# A nanobody against a DUF5678 protein, side chain by side chain

A phenylalanine, its oily ring set between a threonine and an arginine in a loop near the end of the chain, was the landmark of this site. It belonged to the target, a DUF5678 domain-containing protein from Chloroflexota. All structures and binding outcomes here were computed, and none came from an assay.

Target: MVMQLAVNELTVAQLEHVAREKNTTPQRLAEQAIREFLRSEARRTMQREMNTFFQLHARLLEDYSGQYVAIHQGKLVDHDSDQLALYQRVDRRYRNTPVLIKQVLANPEEEYTFRSPTLEGAS

Starting nanobody: QVKLEESGGGLVQAGGSLRLSCAASGSTSRIFIMGWFRQAPGKEREFVADIVLKLDITYYADSVKGRFTIYRDNYKNTVYLQMNSLKPEDTAVYYCNALPGPGSPAYWGQGTQVTVSS

The predicted pose of the binder on its target:
């Protein structure tokens, strides 16, 4: 079902103006902005699950080093060495519910940032 | 600037599987969300799935939930879309999408064709 939202005339005019500058429609611009906002709110909400991961990390490293773990509502709820299999099970079991999935590595804060590849970096 | 390159599309029979890949290069450190949209002939482009980077929070359109899985490689600037139980209505050009943050312009790939025959 598509939800309709009432938006005041000034906001509509601003949306129309920006949409023209970006060669898009006001509807597409608004949908993108709402999507970005909701994703940002989900990220903030998941900080507690990340804190749980930090608290459990030493034990997770003993039992599941190199594996992927799923954390939900402060608990380890699943794990797998196969990343895709874990994602698929979590998506089926926890529909529309954010679940933290992290690989258990020696550095619990390790995050692989997106970088430009280099030929020297490949070896 | 960010460049997105899709791969993995092709022709497959209904019930089959494909895995799409989207490799990001360039100034990628600020990318917040990566995901997939698709466009069938004569239709509007529609959302398929996305993933919020760092915490790997995933979202799916209702039409693909349970059949498609988005995930990323921890060691690469690459996002994957595993597509299982494919149907003819999944036939479309699939576009990779990256968002650097709220208010910034989105980046789009050139698209990869997925064709599902009955």

Numbering runs sequentially along each chain, without an antibody scheme. Every replacement was made in the nanobody, on the best sequence so far, called the working design.

## Around the three binding loops

Trial 1 made N97M in CDR3. Asn97 had no assignable contacts, because the starting design could not be placed reliably on the target. With this replacement, the predicted verdict was weaker binding. Placement remained uncertain, leaving no structural explanation.

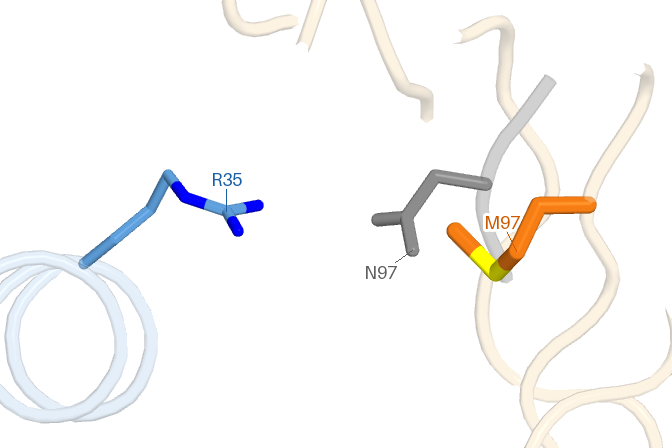
N97M is shown near target Arg35, with the old side chain gray, the new one orange and target residues blue. Each close-up shows one of several predicted models, with close polar atoms joined by dashes; the text goes by what most predictions agree on, which may be fewer bonds.

Trial 2 made F32R in CDR1, where Phe32 likewise had no known partner. In the computational screen, it was predicted to weaken binding. Again no dependable model emerged to say why.

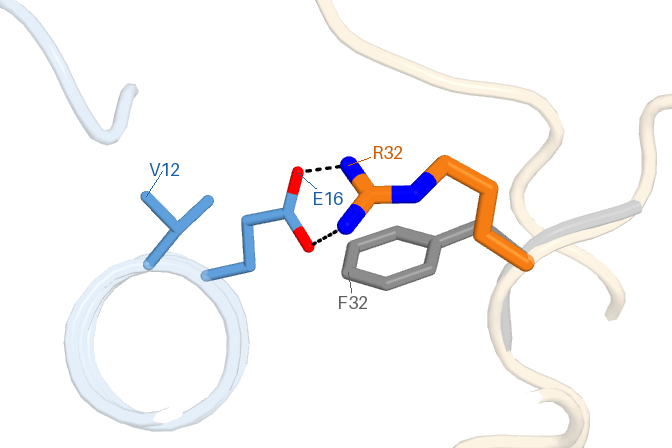
F32R is shown with target Val12 and Glu16, the old binder overlaid on the new pose.

Trial 3 made D50T in CDR2, removing a negative charge whose partners were unknown. The sequence containing it was predicted to bind more loosely. Its position was also unresolved, and the starting sequence stayed.

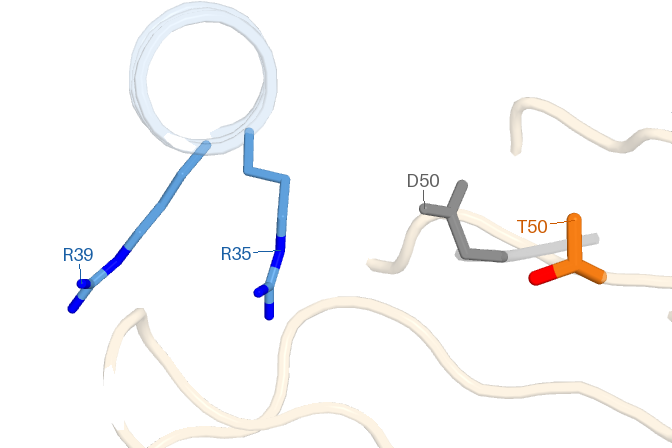
D50T is shown with target Arg35 and Arg39.

Trial 4 paired S29R in CDR1 with P100K in CDR3, neither old residue having established contacts. The result was a tighter predicted binder and became the working design. Neither new side chain touched the target consistently, so contacts did not explain the gain.

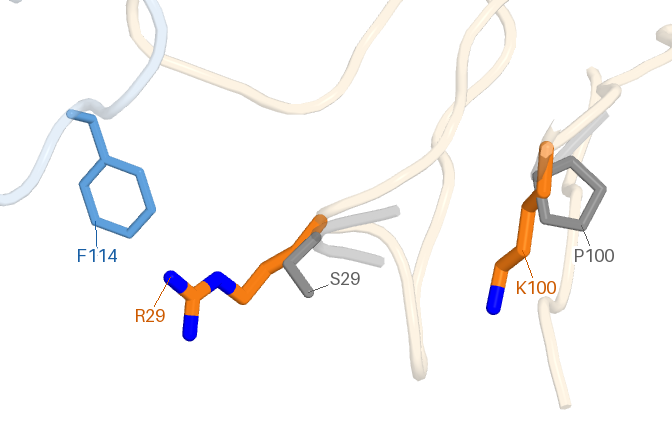
S29R and P100K are shown with target Phe114.

## CDR2 and the target strand

Trial 5 made D56G. Asp56 had rested against target Tyr87 and hydrogen-bonded to it. With glycine introduced, the verdict was a large predicted improvement, and it was carried forward.

Gly56 bonded to Tyr87 through its backbone. The binder's Leu55 gained a backbone-to-backbone hydrogen bond with Ile101 in a target strand, and its Ile57 settled against target Pro98. Glycine, tiny and flexible, probably let the loop lie closer to that strand.

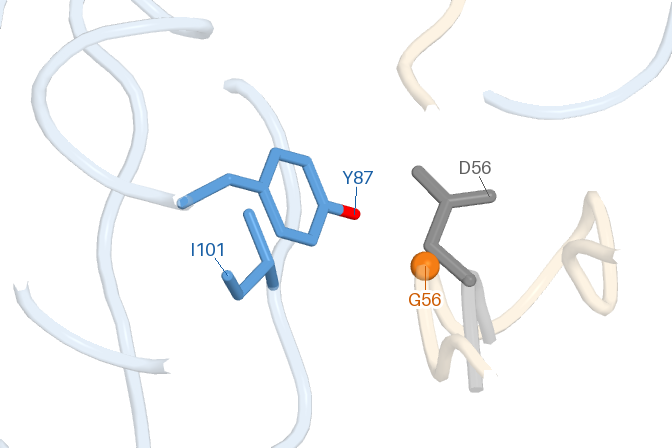
D56G is shown with target Tyr87 and Ile101.

Trial 6 combined K54R and L55S. Lys54 had touched target Thr113 and made a backbone hydrogen bond to Lys102, while lying near the similarly charged Arg43. Leu55 had leaned on target Arg43 and Met50. The screen predicted weaker binding, and the pair was dropped.

Arg54 reached target Met50 and Tyr112 and formed a salt bridge with Glu109. Ser55 kept the strand bond but touched Leu100 in place of its former partners, and the binder's Phe32 left target Arg39. The lost packing may have outweighed the new charge pairing, though neither replacement could be blamed alone.

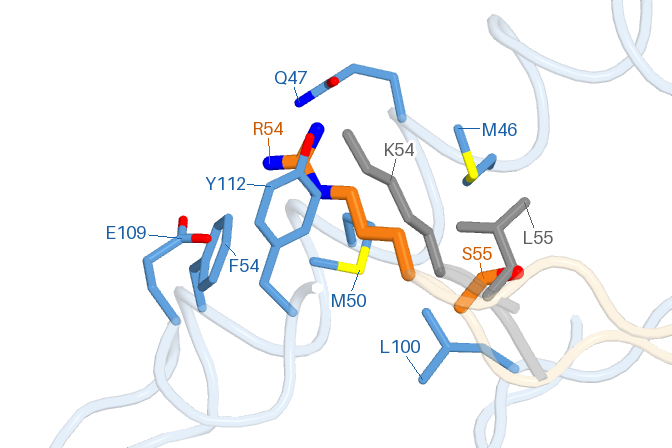
K54R and L55S are shown with target residues including Met50, Leu100, Glu109 and Tyr112.

Trial 7 made L53I, where Leu53 lay against the landmark, target Phe114. This sequence was predicted to bind about as tightly and was not adopted. Ile53 kept the contact, suggesting that the ring accepted either of these equally sized hydrocarbon side chains.

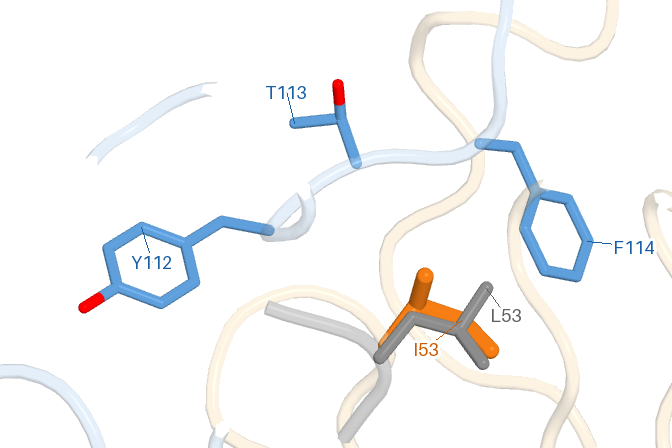
L53I is shown with target Tyr112, Thr113 and Phe114.

Trial 8 combined L53F and L55D, replacing the leucines that met target Phe114 and the Arg43–Met50 patch, respectively. The resulting nanobody was a far looser predicted binder and was discarded. It could no longer be placed reliably, so crowding by the new ring and poor packing by the short aspartate remained guesses.

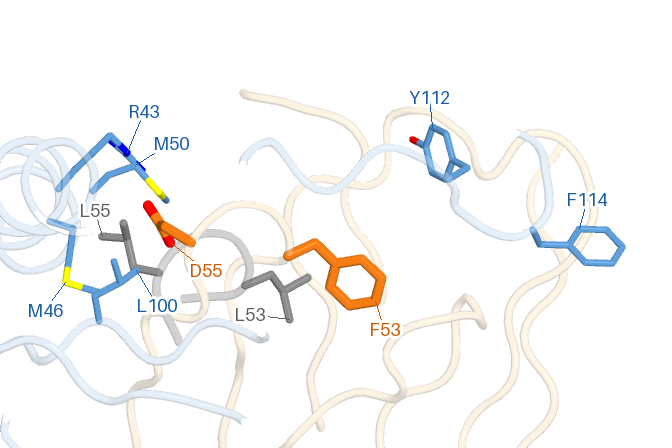
L53F and L55D are shown with target residues including Arg43, Met50 and Phe114.

## The helical face and the neighbouring loops

Trial 9 made L99F in CDR3. Leu99 had nestled against Gln32, Arg35 and Glu36 on a target helix. The predicted verdict was impairment, so leucine stayed. Phe99 retained only Glu36, and the binder's Thr28 lost a hydrogen bond to the backbone of target Arg115. A rigid ring probably followed this surface less well.

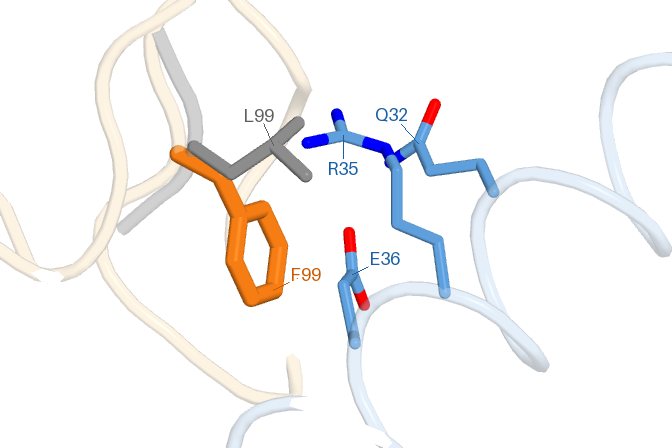
L99F is shown with target Gln32, Arg35 and Glu36.

Trial 10 combined L55Q and G56S. Leu55 had covered target Arg43 and Met50, and the Gly56 backbone had bonded to Tyr87. The screen predicted much weaker binding, and both were rejected.

Yet Gln55 kept leucine's contacts and added target Leu100, while Ser56 hydrogen-bonded to Tyr87 and the Ile101 backbone. These contacts did not account for the loss. Giving up glycine's flexibility was one possible cost.

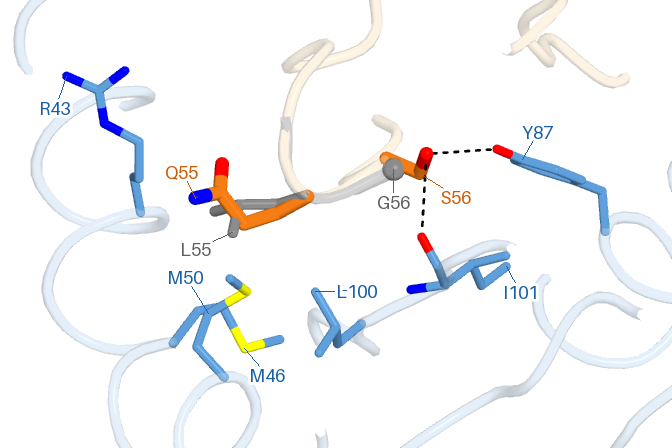
L55Q and G56S are shown with target residues including Arg43, Met50, Tyr87 and Ile101.

Trial 11 combined L53V and L99R, changing the partners of target Phe114 and of Gln32, Arg35 and Glu36. This sequence was predicted to bind far more loosely and was set aside. No trustworthy arrangement remained. Valine may have been too short, or arginine repelled by target Arg35.

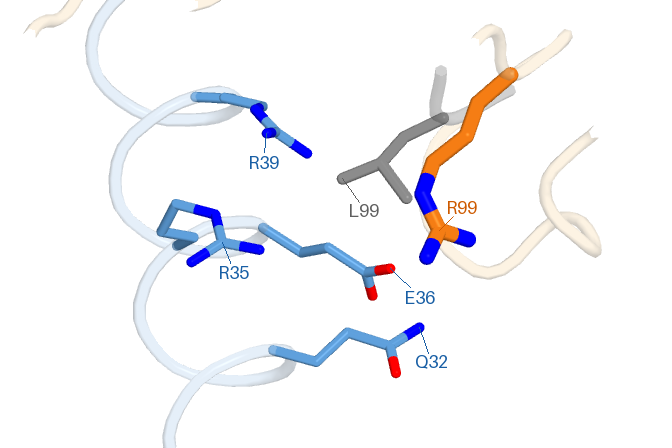
L99R is shown with target Gln32, Arg35, Glu36 and Arg39.

Trial 12 combined G56F and P102N. Gly56 had bonded to target Tyr87, whereas Pro102 in CDR3 had only grazed Glu36. The result was a much looser predicted binder, also discarded, with no dependable placement. Every other residue tried at 56 had fared worse than glycine, suggesting a cramped spot, although only aspartate was compared alone.

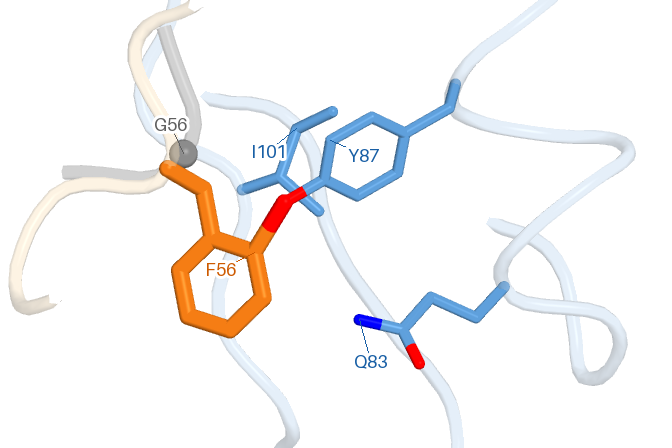
G56F is shown with target Gln83, Tyr87 and Ile101.

## Along the target's arginines

Trial 13 combined K54G and L55E. Lys54 had sat near target Arg43, touching Thr113 and bonding to Lys102, and Leu55 had rested on Arg43 and Met50. With both introduced, the predicted verdict was improvement, and this became the working design.

Gly54 only brushed the target. Glu55 preserved the packing and strand bond while adding a salt bridge to Arg43. Removing a repelling charge and supplying an attracting one plausibly helped, but their shares could not be separated. Glutamate offered both reach and negative charge, which serine, aspartate and glutamine had not.

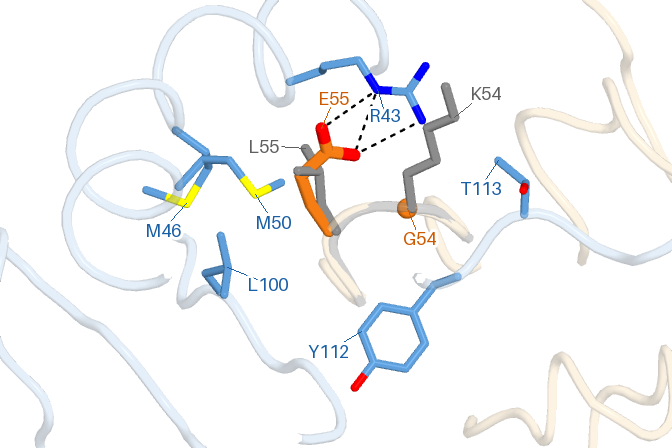
K54G and L55E are shown with target residues including Arg43, Met50 and Tyr112.

Trial 14 made D50G. Asp50 had formed salt bridges with target Arg35 and Arg39. The screen predicted a large loss of binding, so aspartate stayed.

Gly50 made no lasting contact, and the nanobody shifted. Its Phe32 left target Ser40 and Arg43, and its Phe37 left Arg35. The carboxylate probably anchored this face, which would also fit the earlier setback with neutral threonine.

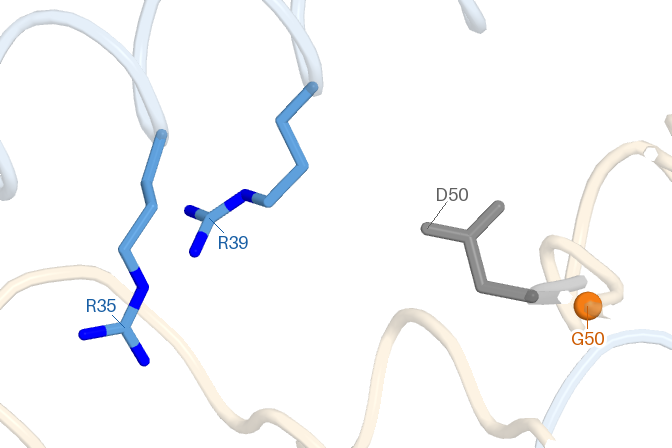
D50G is shown with target Arg35 and Arg39.

Trial 15 combined F32R and Y59I. Phe32 had lain across target Arg39, Ser40 and Arg43, and Tyr59 against Arg39. This sequence was predicted to bind far more loosely and was not kept.

Ile59 still touched Arg39, but Arg32 lost the ring's packing and put a positive charge beside Arg43. The binder's Arg72 also lost hydrogen bonds to target Gln83 and Ile101. Repulsion was a likely contributor, consistent with F32R alone in trial 2, though Y59I may have shared the blame.

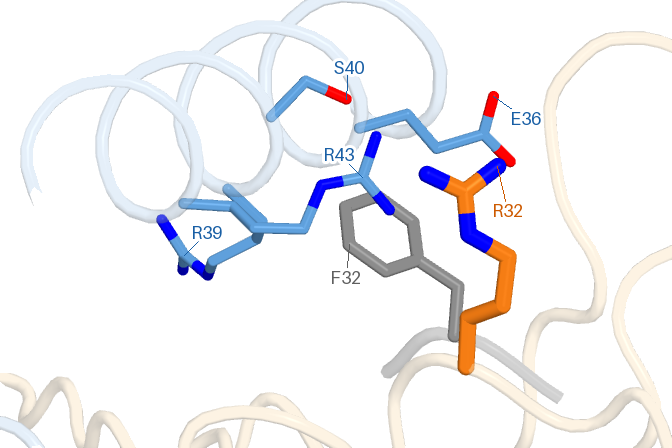
F32R is shown with target Glu36, Arg39, Ser40 and Arg43.

## CDR1 and the phenylalanine loop

Trial 16 made T28V. Thr28 had touched target Phe114 and hydrogen-bonded to the Arg115 backbone. The result was about as tight a predicted binder as the working design, which was retained. Valine, similar in shape but lacking the hydroxyl, kept only the packing, so that hydrogen bond apparently mattered little.

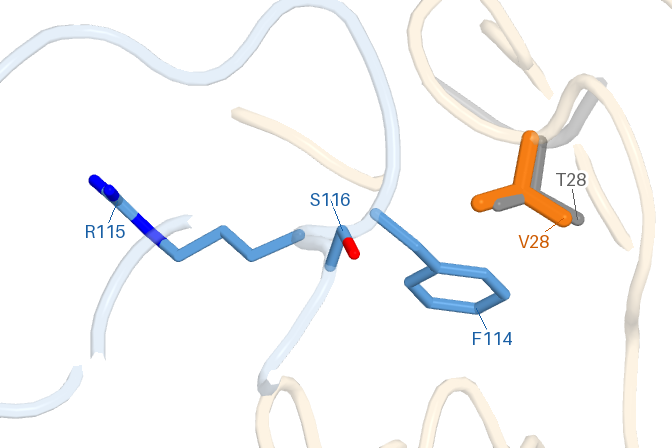
T28V is shown with target Phe114, Arg115 and Ser116.

## The whole interface

The best design came from trial 13 and carried S29R, K54G, L55E, D56G and P100K. It had a confidently modelled interface and was predicted to bind far better than the start.

Final nanobody: QVKLEESGGGLVQAGGSLRLSCAASGSTRRIFIMGWFRQAPGKEREFVADIVLGEGITYYADSVKGRFTIYRDNYKNTVYLQMNSLKPEDTAVYYCNALKGPGSPAYWGQGTQVTVSS

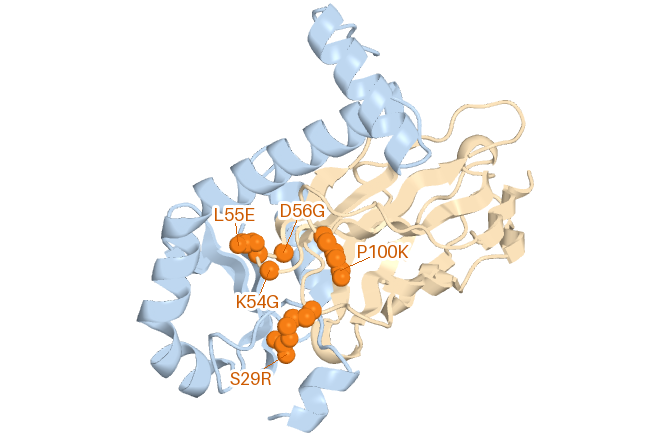
The final complex is shown with the target pale blue, the binder pale orange and side chains that differ from the start as orange spheres.

The predictions favored acidic partners for the target's helical arginines: Asp50 for Arg35 and Arg39, and Glu55, introduced together with Gly54, for Arg43. They favored glycine at binder position 56, where the CDR2 backbone met target Tyr87 and Ile101. Packing came from the binder's Phe32 across the arginines, Leu99 on the same helix, and leucine or isoleucine at 53 against target Phe114, where threonine or valine at 28 also served. Framework residues, including Tyr71, Arg72 and Asn74, extended the interface but were never varied.

The predictions disfavored removing the charge at binder position 50, giving 56 a side chain and putting a ring at 99. On less direct evidence, they also disfavored positive charges beside the target's arginines, and short or uncharged polar residues at 55.